Designing a minibinder against the mitomycin resistance protein

A tryptophan, the second of an adjacent pair on a helix, is the landmark of this site on the mitomycin resistance protein from Burkholderiales. Our starting binder is a helical miniprotein of 66 residues. All structures and changes in binding below come from computation, not experiment.

Target sequence: MSIKPPEKATRALECRSLEQIPNIGYALAADLRSIGIQWPADLIGRNAFALYLMLCKHTGVLQDPSVLDTFLAAVDFMSGSPAAPWWHYTAIRKEKYGQALQTLIDDDRSAPHRVEEAFAMYGP

Starting binder: SELTEAEAEEAIKRFKELVENGASDEEIREVQEIVKDYFDRNPNDPLLEKYKKSGFRIADNFDEFF

Computed backbone of the complex, before any changes:
């Protein structure tokens, strides 16, 4: 019936593909590849909010905030943290990026040129 | 006694509320399983595409961690 993802890694050193990173399935792995993240090691040292904005720019759609939570978890895991579900990062995301993210959401409805300016600031 | 599409969408909204309010893993996993079971039984439901396009995580990677 459905295609099952590969077995999840328990440590960063075991990851050979993006799909082995906890919380990352086929759709988000393809998304990461589309913005230049080919391999798990490419996440080491990356800024999760910048990756989130690169994806929003690439797709032309402001992604759900849970994608940012997932990128926070993925960067942490590749940096050596234990596997944890992405919703353990929601509180951190709200603390660090909640205001910036809310501004983007509001501007997307009323002033989309400001969203483009934010994308330019965080792009590689 | 399968969920209707409307009940499945209510479960998704409940999941988002639980996450945003810092509910326990147990509460979140219970609702996540309800949503996952719905999509496993209804893989062509347009609700799935709606949430995949937005990047919402609940429908995309349930098996990946649990």
């Amino acid at each position: 019936m459905s295609i099952k993802p590969p077995e999840k890694a328990t440590r960063a050193l075991e990851c050979r593909s993006l799909e082995q990173i906890p919380n990352i399935g086929y759709a988000l792995a393809a998304d990461l590849r589309s913005i230049g993240i080919q391999w798990p090691a490419d996440l080491i040292g990356r800024n999760a909010f910048a990756l989130y904005l690169m994806l929003c720019k690439h797709t032309g759609v402001l992604q759900d905030p849970s994608v940012l939570d997932t990128f926070l978890a993925a960067v942490d895991f590749m940096s050596g943290s234990p596997a944890a579900p992405w919703w353990h990062y929601t509180a951190i995301r709200k603390e660090k990026y909640g205001q910036a993210l809310q501004t983007l959401i509001d501007d997307d409805r009323s002033a989309p040129h400001r969203v483009e300016e934010a994308f330019a600031m965080y792009g590689p | 006694s399968e969920l209707t599409e409307a009940e499945a969408e209510e479960a998704i909204k409940r999941f988002k509320e639980l996450v945003e309010n810092g509910a326990s893993d147990e509460e979140i996993r219970e609702v996540q399983e309800i949503v996952k079971d719905y999509f496993d039984r209804n893989p062509n439901d347009p609700l799935l595409e709606k949430y995949k396009k937005s990047g919402f995580r609940i429908a995309d990677n349930f098996d990946e961690f649990f």

Target residues are always labelled as such, and all others belong to the binder. The landmark is target W87, surrounded by F15 and V19 from binder helix 1 and by D25, I28, R29 and Q32 from helix 2. Its neighbour, target W86, also meets F15 and V19. Each mutant is compared with the baseline, meaning the best design so far.

1. The first mutant combines E20P, F56E, D60N and F66L. E20 in helix 1 forms salt bridges with target R93 and K94, loop residue F56 rests on target D64, D60 in helix 4 grazes target A27 and L28, and the terminal F66 has no steady partner. The mutant is predicted to bind far less tightly than the baseline and is dropped. It cannot be placed reliably on the target. Proline may disturb the helix while removing the salt bridges, but no single mutation can be blamed.

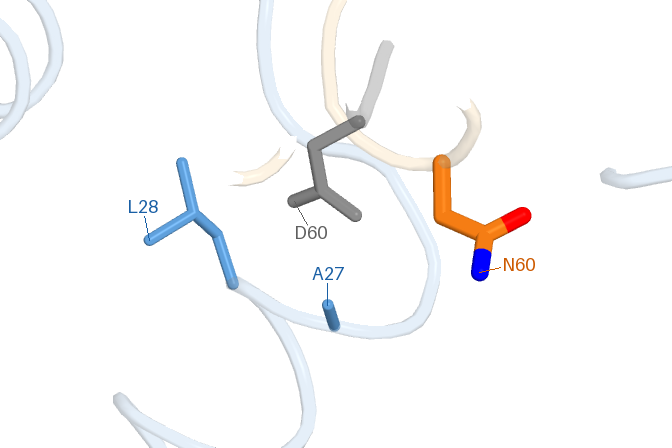
D60N beside target A27 and L28, with the old side chain in gray, the new one in orange and target residues in blue. The close-ups each come from a single predicted structure, whose polar contacts are dashed; a bond that most other predictions lack is treated as absent in the text.

2. R29Q changes a helix 2 arginine that lies against target W87. The computed verdict is neutral for binding, so R29 stays. Glutamine lies against the same ring, which suggests that this contact needs no positive charge.

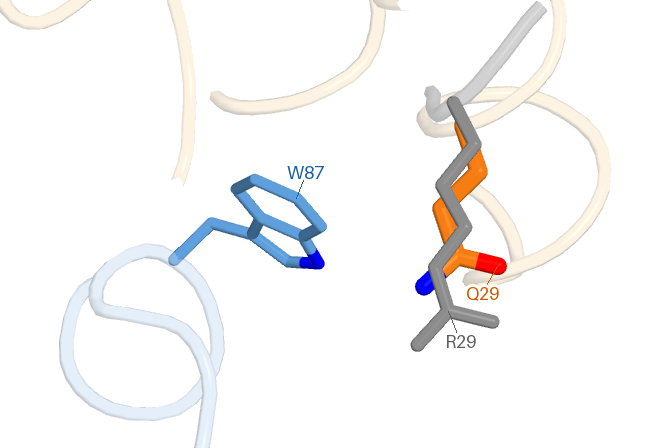
R29Q beside target W87.

3. E64G removes a loop glutamate that forms a salt bridge with target K8. Predicted binding moves neither up nor down, and the baseline stands. Glycine makes no lasting contact, while R57 exchanges its contacts with target N23 and W86 for others with target D31 and Q63. Either the lost bridge is worth little or the rearrangement compensates.

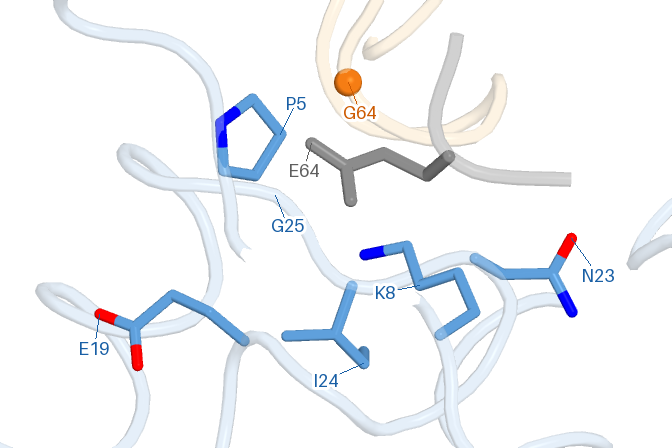
E64G near target K8, N23 and G25.

4. K16R replaces a helix 1 lysine that only brushes target D64. This binder should, by prediction, hold the target more avidly, and it becomes the baseline. R16 forms a salt bridge with target D64, and D60 gains contact with target W87. Arginine's longer reach probably turns a marginal contact into a proper ion pair.

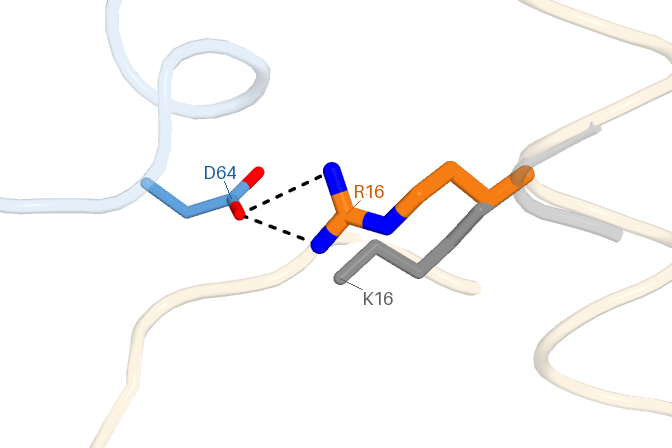
K16R beside target D64.

5. V19A, D25S, F56R and F66K come together. V19 nestles against target W86, W87 and T90, and D25 hydrogen-bonds to target W87 and H88. F56 rests on target D64 and S66, while F66 skims target Y26 and A27. The modelled complex is far weaker than the baseline's, and the mutant is discarded. No dependable binding geometry emerges. Shortening side chains around the tryptophans is a plausible cause, although the new positive charges may also contribute.

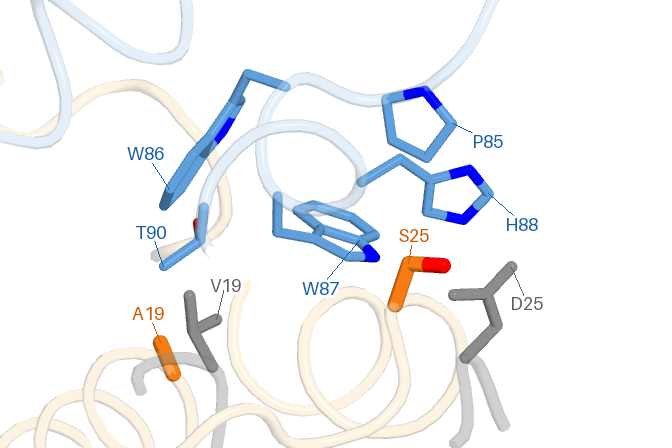
V19A and D25S near target W86, W87, H88 and T90, with the mutant laid onto the earlier design's pose.

6. Now consider K52R, R57P, D63F and E64G. K52 in helix 3 has no steady partner, while loop residue R57 contacts target N23, S66 and W86. D63 in helix 4 lies on target G25, and E64 now just grazes target P5. The set is predicted to stabilize binding, and all four mutations enter the baseline. The binder shifts on the target. R52 forms a salt bridge with target D31, P57 sits against target L28 and V67, and F63 meets target I3 and K4. The backbone of G64 hydrogen-bonds to target K8 and N23, that of G55 to target D64, and D60 bonds to the backbone of target G25. Some contacts go, including the bridge from E20 to target K94. Nonpolar packing and backbone pairing probably outweigh these losses, but the credit belongs to the group.

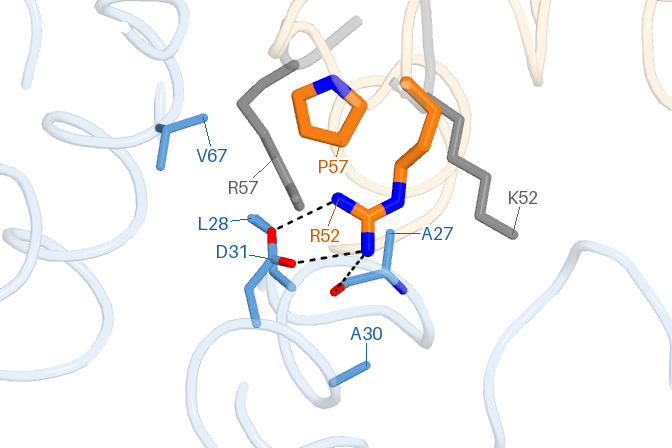
R57P and K52R near target A27, L28, D31 and V67, with the old binder laid onto the new pose.

7. F39R puts a charge in place of a helix 2 phenylalanine that scarcely reaches target I3. Predicted binding falls steeply, so F39 stays. The arginine finds no stable partner, and F63 loses its hold on target I3 and K4. F39 may support that nonpolar patch or the binder's own fold, so a residue can matter with little direct contact.

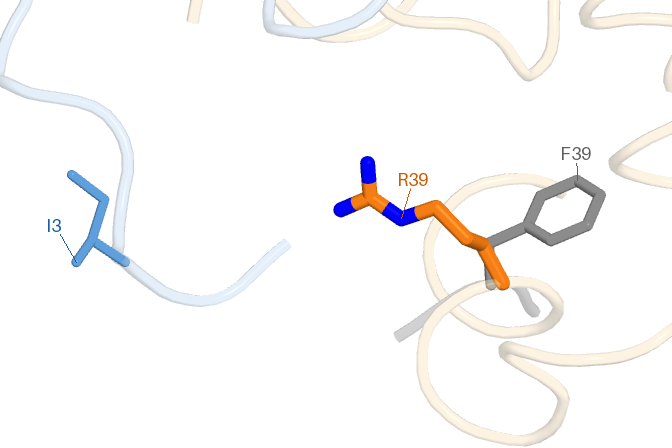
F39R near target I3.

8. G64R adds a side chain to the glycine whose backbone bonds to target K8 and N23. This binder is expected to bind far less avidly than the baseline and is set aside. R64 leans on target N23, but the backbone bonds vanish and F63 leaves target I3 and K4. In the shifted pose the loop probably needs glycine's small size or flexibility, and nearby target lysines may repel arginine.

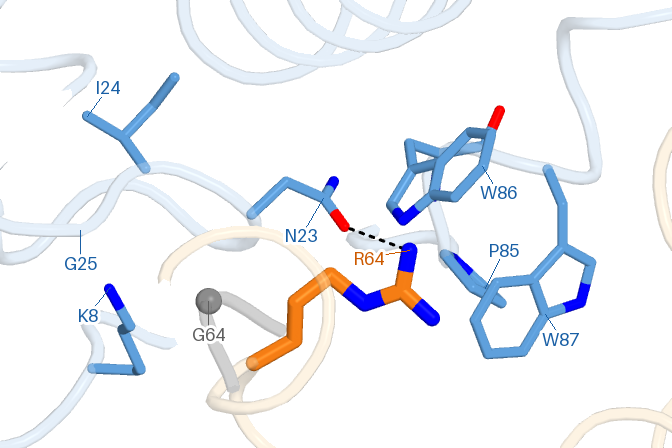
G64R with target K8, N23, G25 and P85.

9. V19M lengthens the valine seated against target W86, W87 and T90. The complex is predicted to be far less tight, and V19 is retained. Methionine still touches the tryptophans but loses target T90, while D25 no longer rests against target H88. The space seems to suit a compact, branched side chain, so being hydrophobic is not enough.

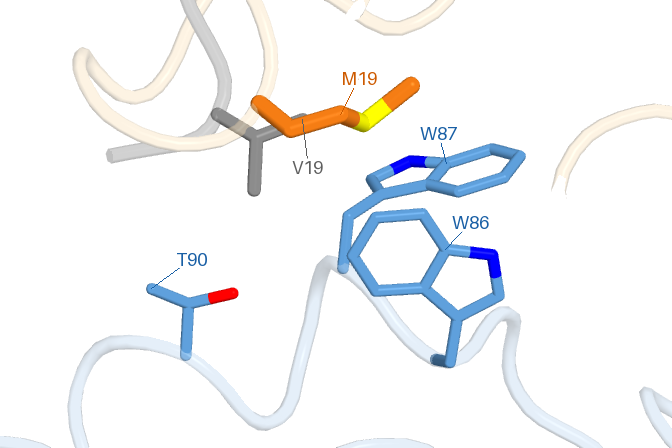
V19M beside target W86, W87 and T90.

10. N61L replaces a helix 4 asparagine that hydrogen-bonds to target S66 and meets target W86 through both packing and a backbone hydrogen bond. The calculation finds the mutation stabilizing for binding, and it joins the baseline. Leucine fits against target S66 and W86 and preserves the backbone bond, although F63 loses target K4. A nonpolar side chain of similar size is probably cheaper to bury beside the indole ring than an amide, which must shed water.

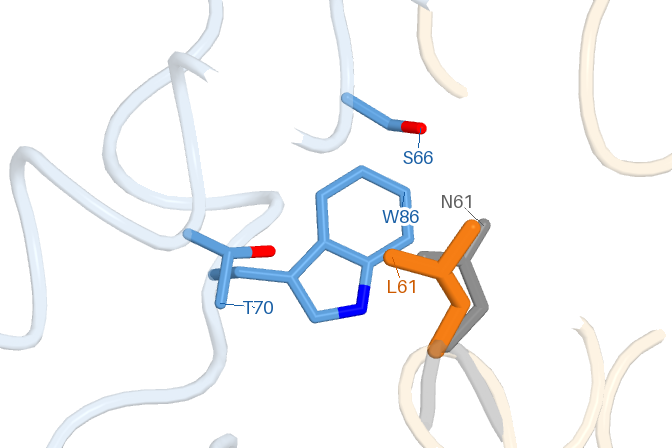
N61L beside target S66, T70 and W86.

11. R16K returns lysine to the position that forms a salt bridge with target D64. Computed binding shows no clear movement, and R16 stays. Lysine now makes the bridge too, as it did not in the starting design. The shifted pose may have brought it within reach, which would mean that the bridge matters more than which base supplies it.

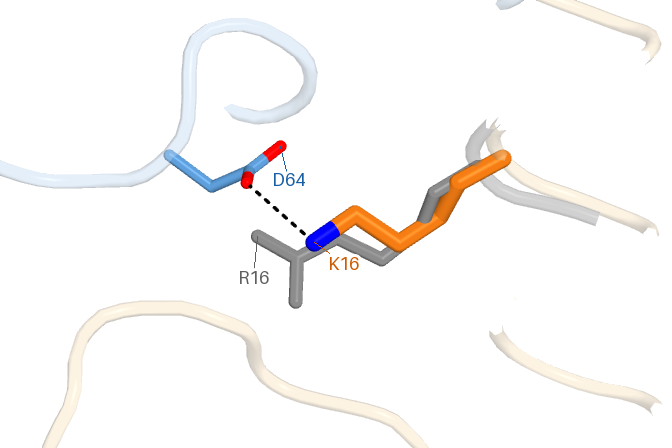
R16K beside target D64.

12. G55V alters a loop glycine that pairs backbone to backbone with target D64. The mutant is expected to hold the target far less avidly, so G55 remains. Valine keeps that bond and presses on target Q63 and D64, while R52 loses its hydrogen bond to target A27. These contacts hardly explain so large a loss. A branched residue may strain a turn that glycine adopts easily.

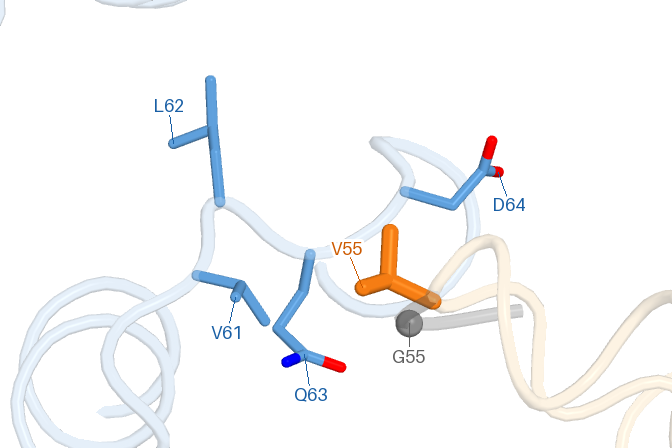
G55V beside target V61, L62, Q63 and D64.

13. This mutant carries R16I, D25E, P57R and L61D. In the baseline, R16 pairs with target D64, D25 bonds to target W87 and H88, P57 covers target L28 and V67, and L61 lies against target S66 and W86. The predicted complex is much weaker, and none of the mutations is kept. No trustworthy pose is found. Placing charges at nonpolar contacts while removing a salt bridge is probably costly, but the effects cannot be separated.

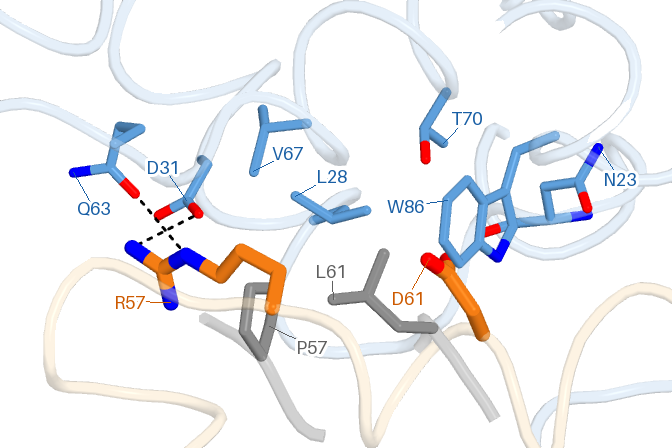
P57R and L61D among target L28, V67, T70 and W86.

14. F65A trims a loop phenylalanine that spreads over target P22, N23, A83, A84 and P85. The change is computed to be neutral for binding, and F65 stays. Alanine touches target K8 instead, and G64 loses its backbone bond to that lysine. The contacts do not explain this tolerance, and a broad footprint need not contribute much energy.

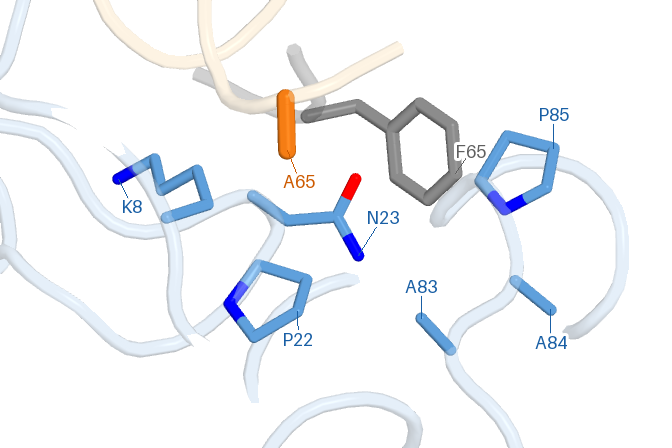
F65A with target K8, P22, N23, A83, A84 and P85.

15. F15A, R16K, E20Y and R52F are made together. F15 lies against both target tryptophans, while R16, E20 and R52 form salt bridges with target D64, R93 and D31, respectively. Predicted binding drops sharply, leaving the baseline unchanged. The mutant's position is too uncertain for contacts to be read. Since R16K alone is tolerated, suspicion falls on the others, which remove an aromatic contact and charged pairings.

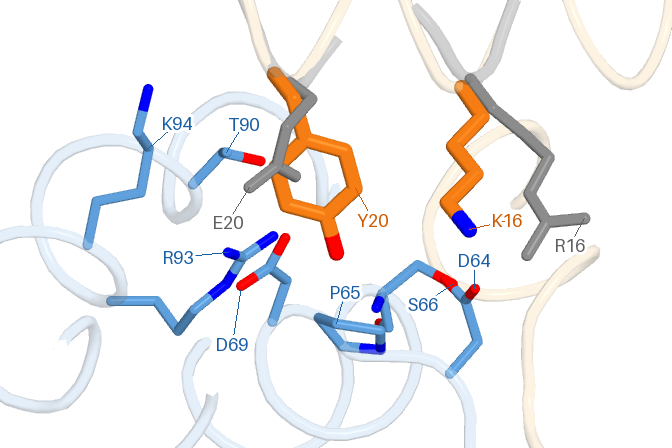
E20Y and R16K near target D64, R93 and K94, with the mutant laid onto the earlier design's pose.

16. Next come R29I, G55N, F56H and F65R. R29 touches target W87, G55 and F56 meet target D64, and F65 covers the patch around target P22 and P85. This binder is expected to bind much less avidly and is not carried forward. I29 still touches target W87, H56 hydrogen-bonds to target D64, and R65 meets target P5. However, N55 loses the backbone pairing, and R52 leaves target A27 and D31. Losing glycine is a reasonable suspect given G55V, though this mutant does not isolate it.

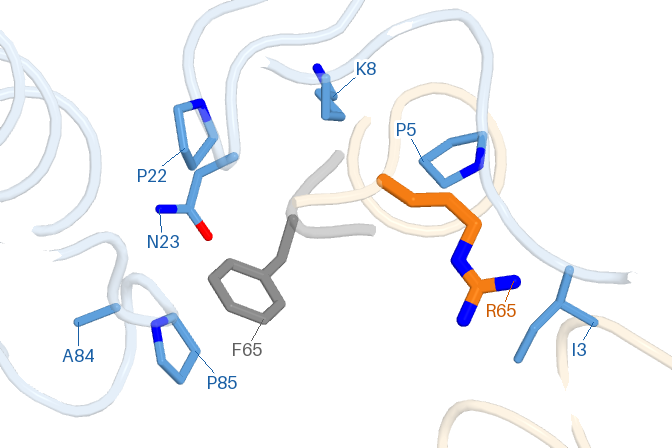
F65R with target P5, P22, N23 and P85.

17. R52K changes the arginine that forms a salt bridge with target D31, rests on target A27 and hydrogen-bonds to that alanine's backbone. The complex is modelled as about as tight as the baseline's, so R52 stays. Lysine keeps the bridge and the packing, suggesting that the hydrogen bond is dispensable.

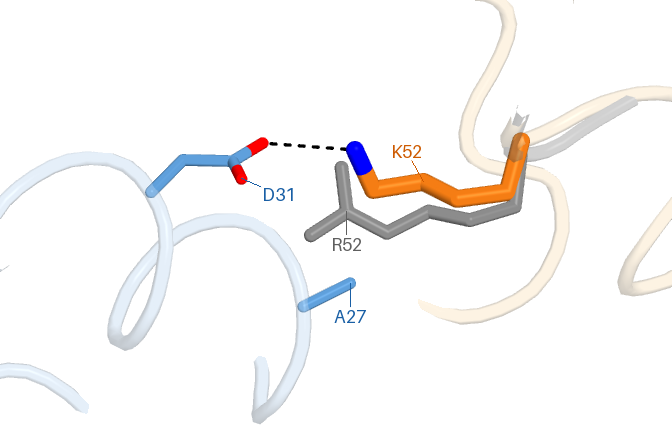
R52K beside target A27 and D31.

18. R52E reverses the charge of the same residue, next to target A27 and D31. The predicted effect on binding is neutral, and the baseline stands. Glutamate still rests on target A27, but the salt bridge is gone. That bridge apparently adds little, perhaps because water competes for the charges.

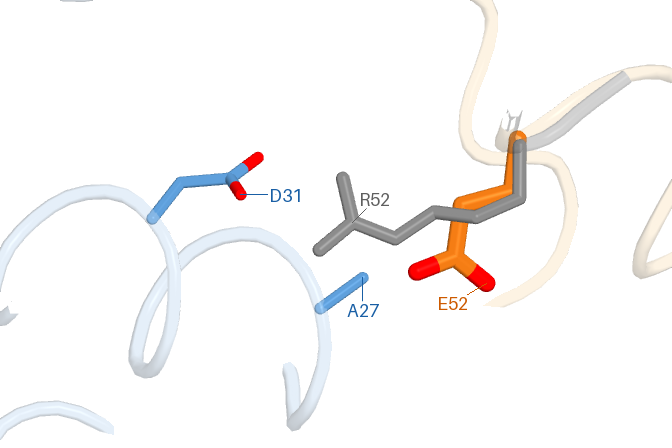
R52E beside target A27 and D31.

19. F15K replaces the helix 1 phenylalanine that lies against target W86 and W87. Computed binding goes steeply downward, and F15 is retained. Lysine reaches target W87 but loses target W86. A flexible, charged chain is probably a poor substitute for a flat, nonpolar ring against the indoles.

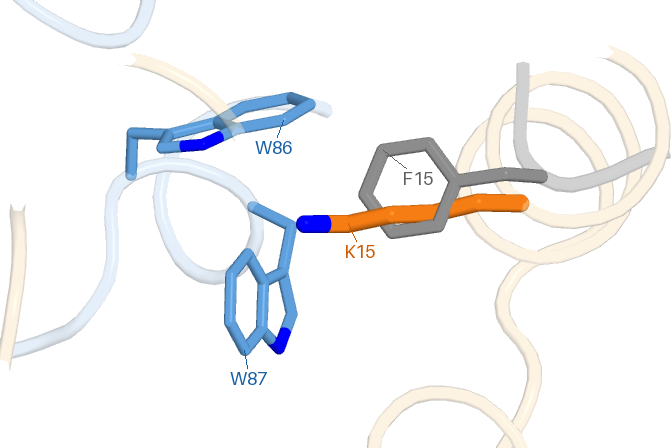
F15K beside target W86 and W87.

The best design is mutant 10, which carries K16R, K52R, R57P, N61L, D63F and E64G and is predicted to bind far more tightly than the starting binder.

Final binder: SELTEAEAEEAIKRFRELVENGASDEEIREVQEIVKDYFDRNPNDPLLEKYRKSGFPIADLFFGFF

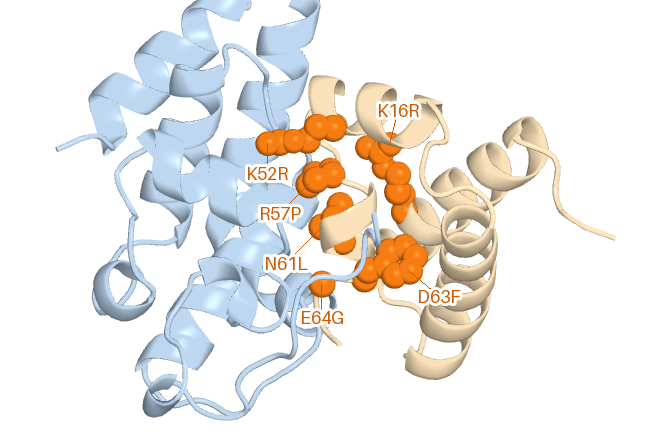
The whole final complex, with the target in pale blue, the binder in pale orange and side chains that differ from the start as orange spheres.

The predictions favor a binder that fits closely around target W86 and W87, with an aromatic ring at binder position 15, a compact valine at 19 and leucine at 61. They also favor a base at 16 that can reach target D64, and glycines at 55 and 64, where the two backbones pair. P57 and F63 cover further nonpolar patches, and E20 and D25 supply polar contacts, although none of these four is tested alone.

Other positions look more forgiving: predicted binding tolerates glutamine at 29, either charge at 52 and alanine at 65. The changes to avoid, by these predictions, are a positive charge in place of F15 or F39, a longer side chain at 19, and bulk in place of either loop glycine.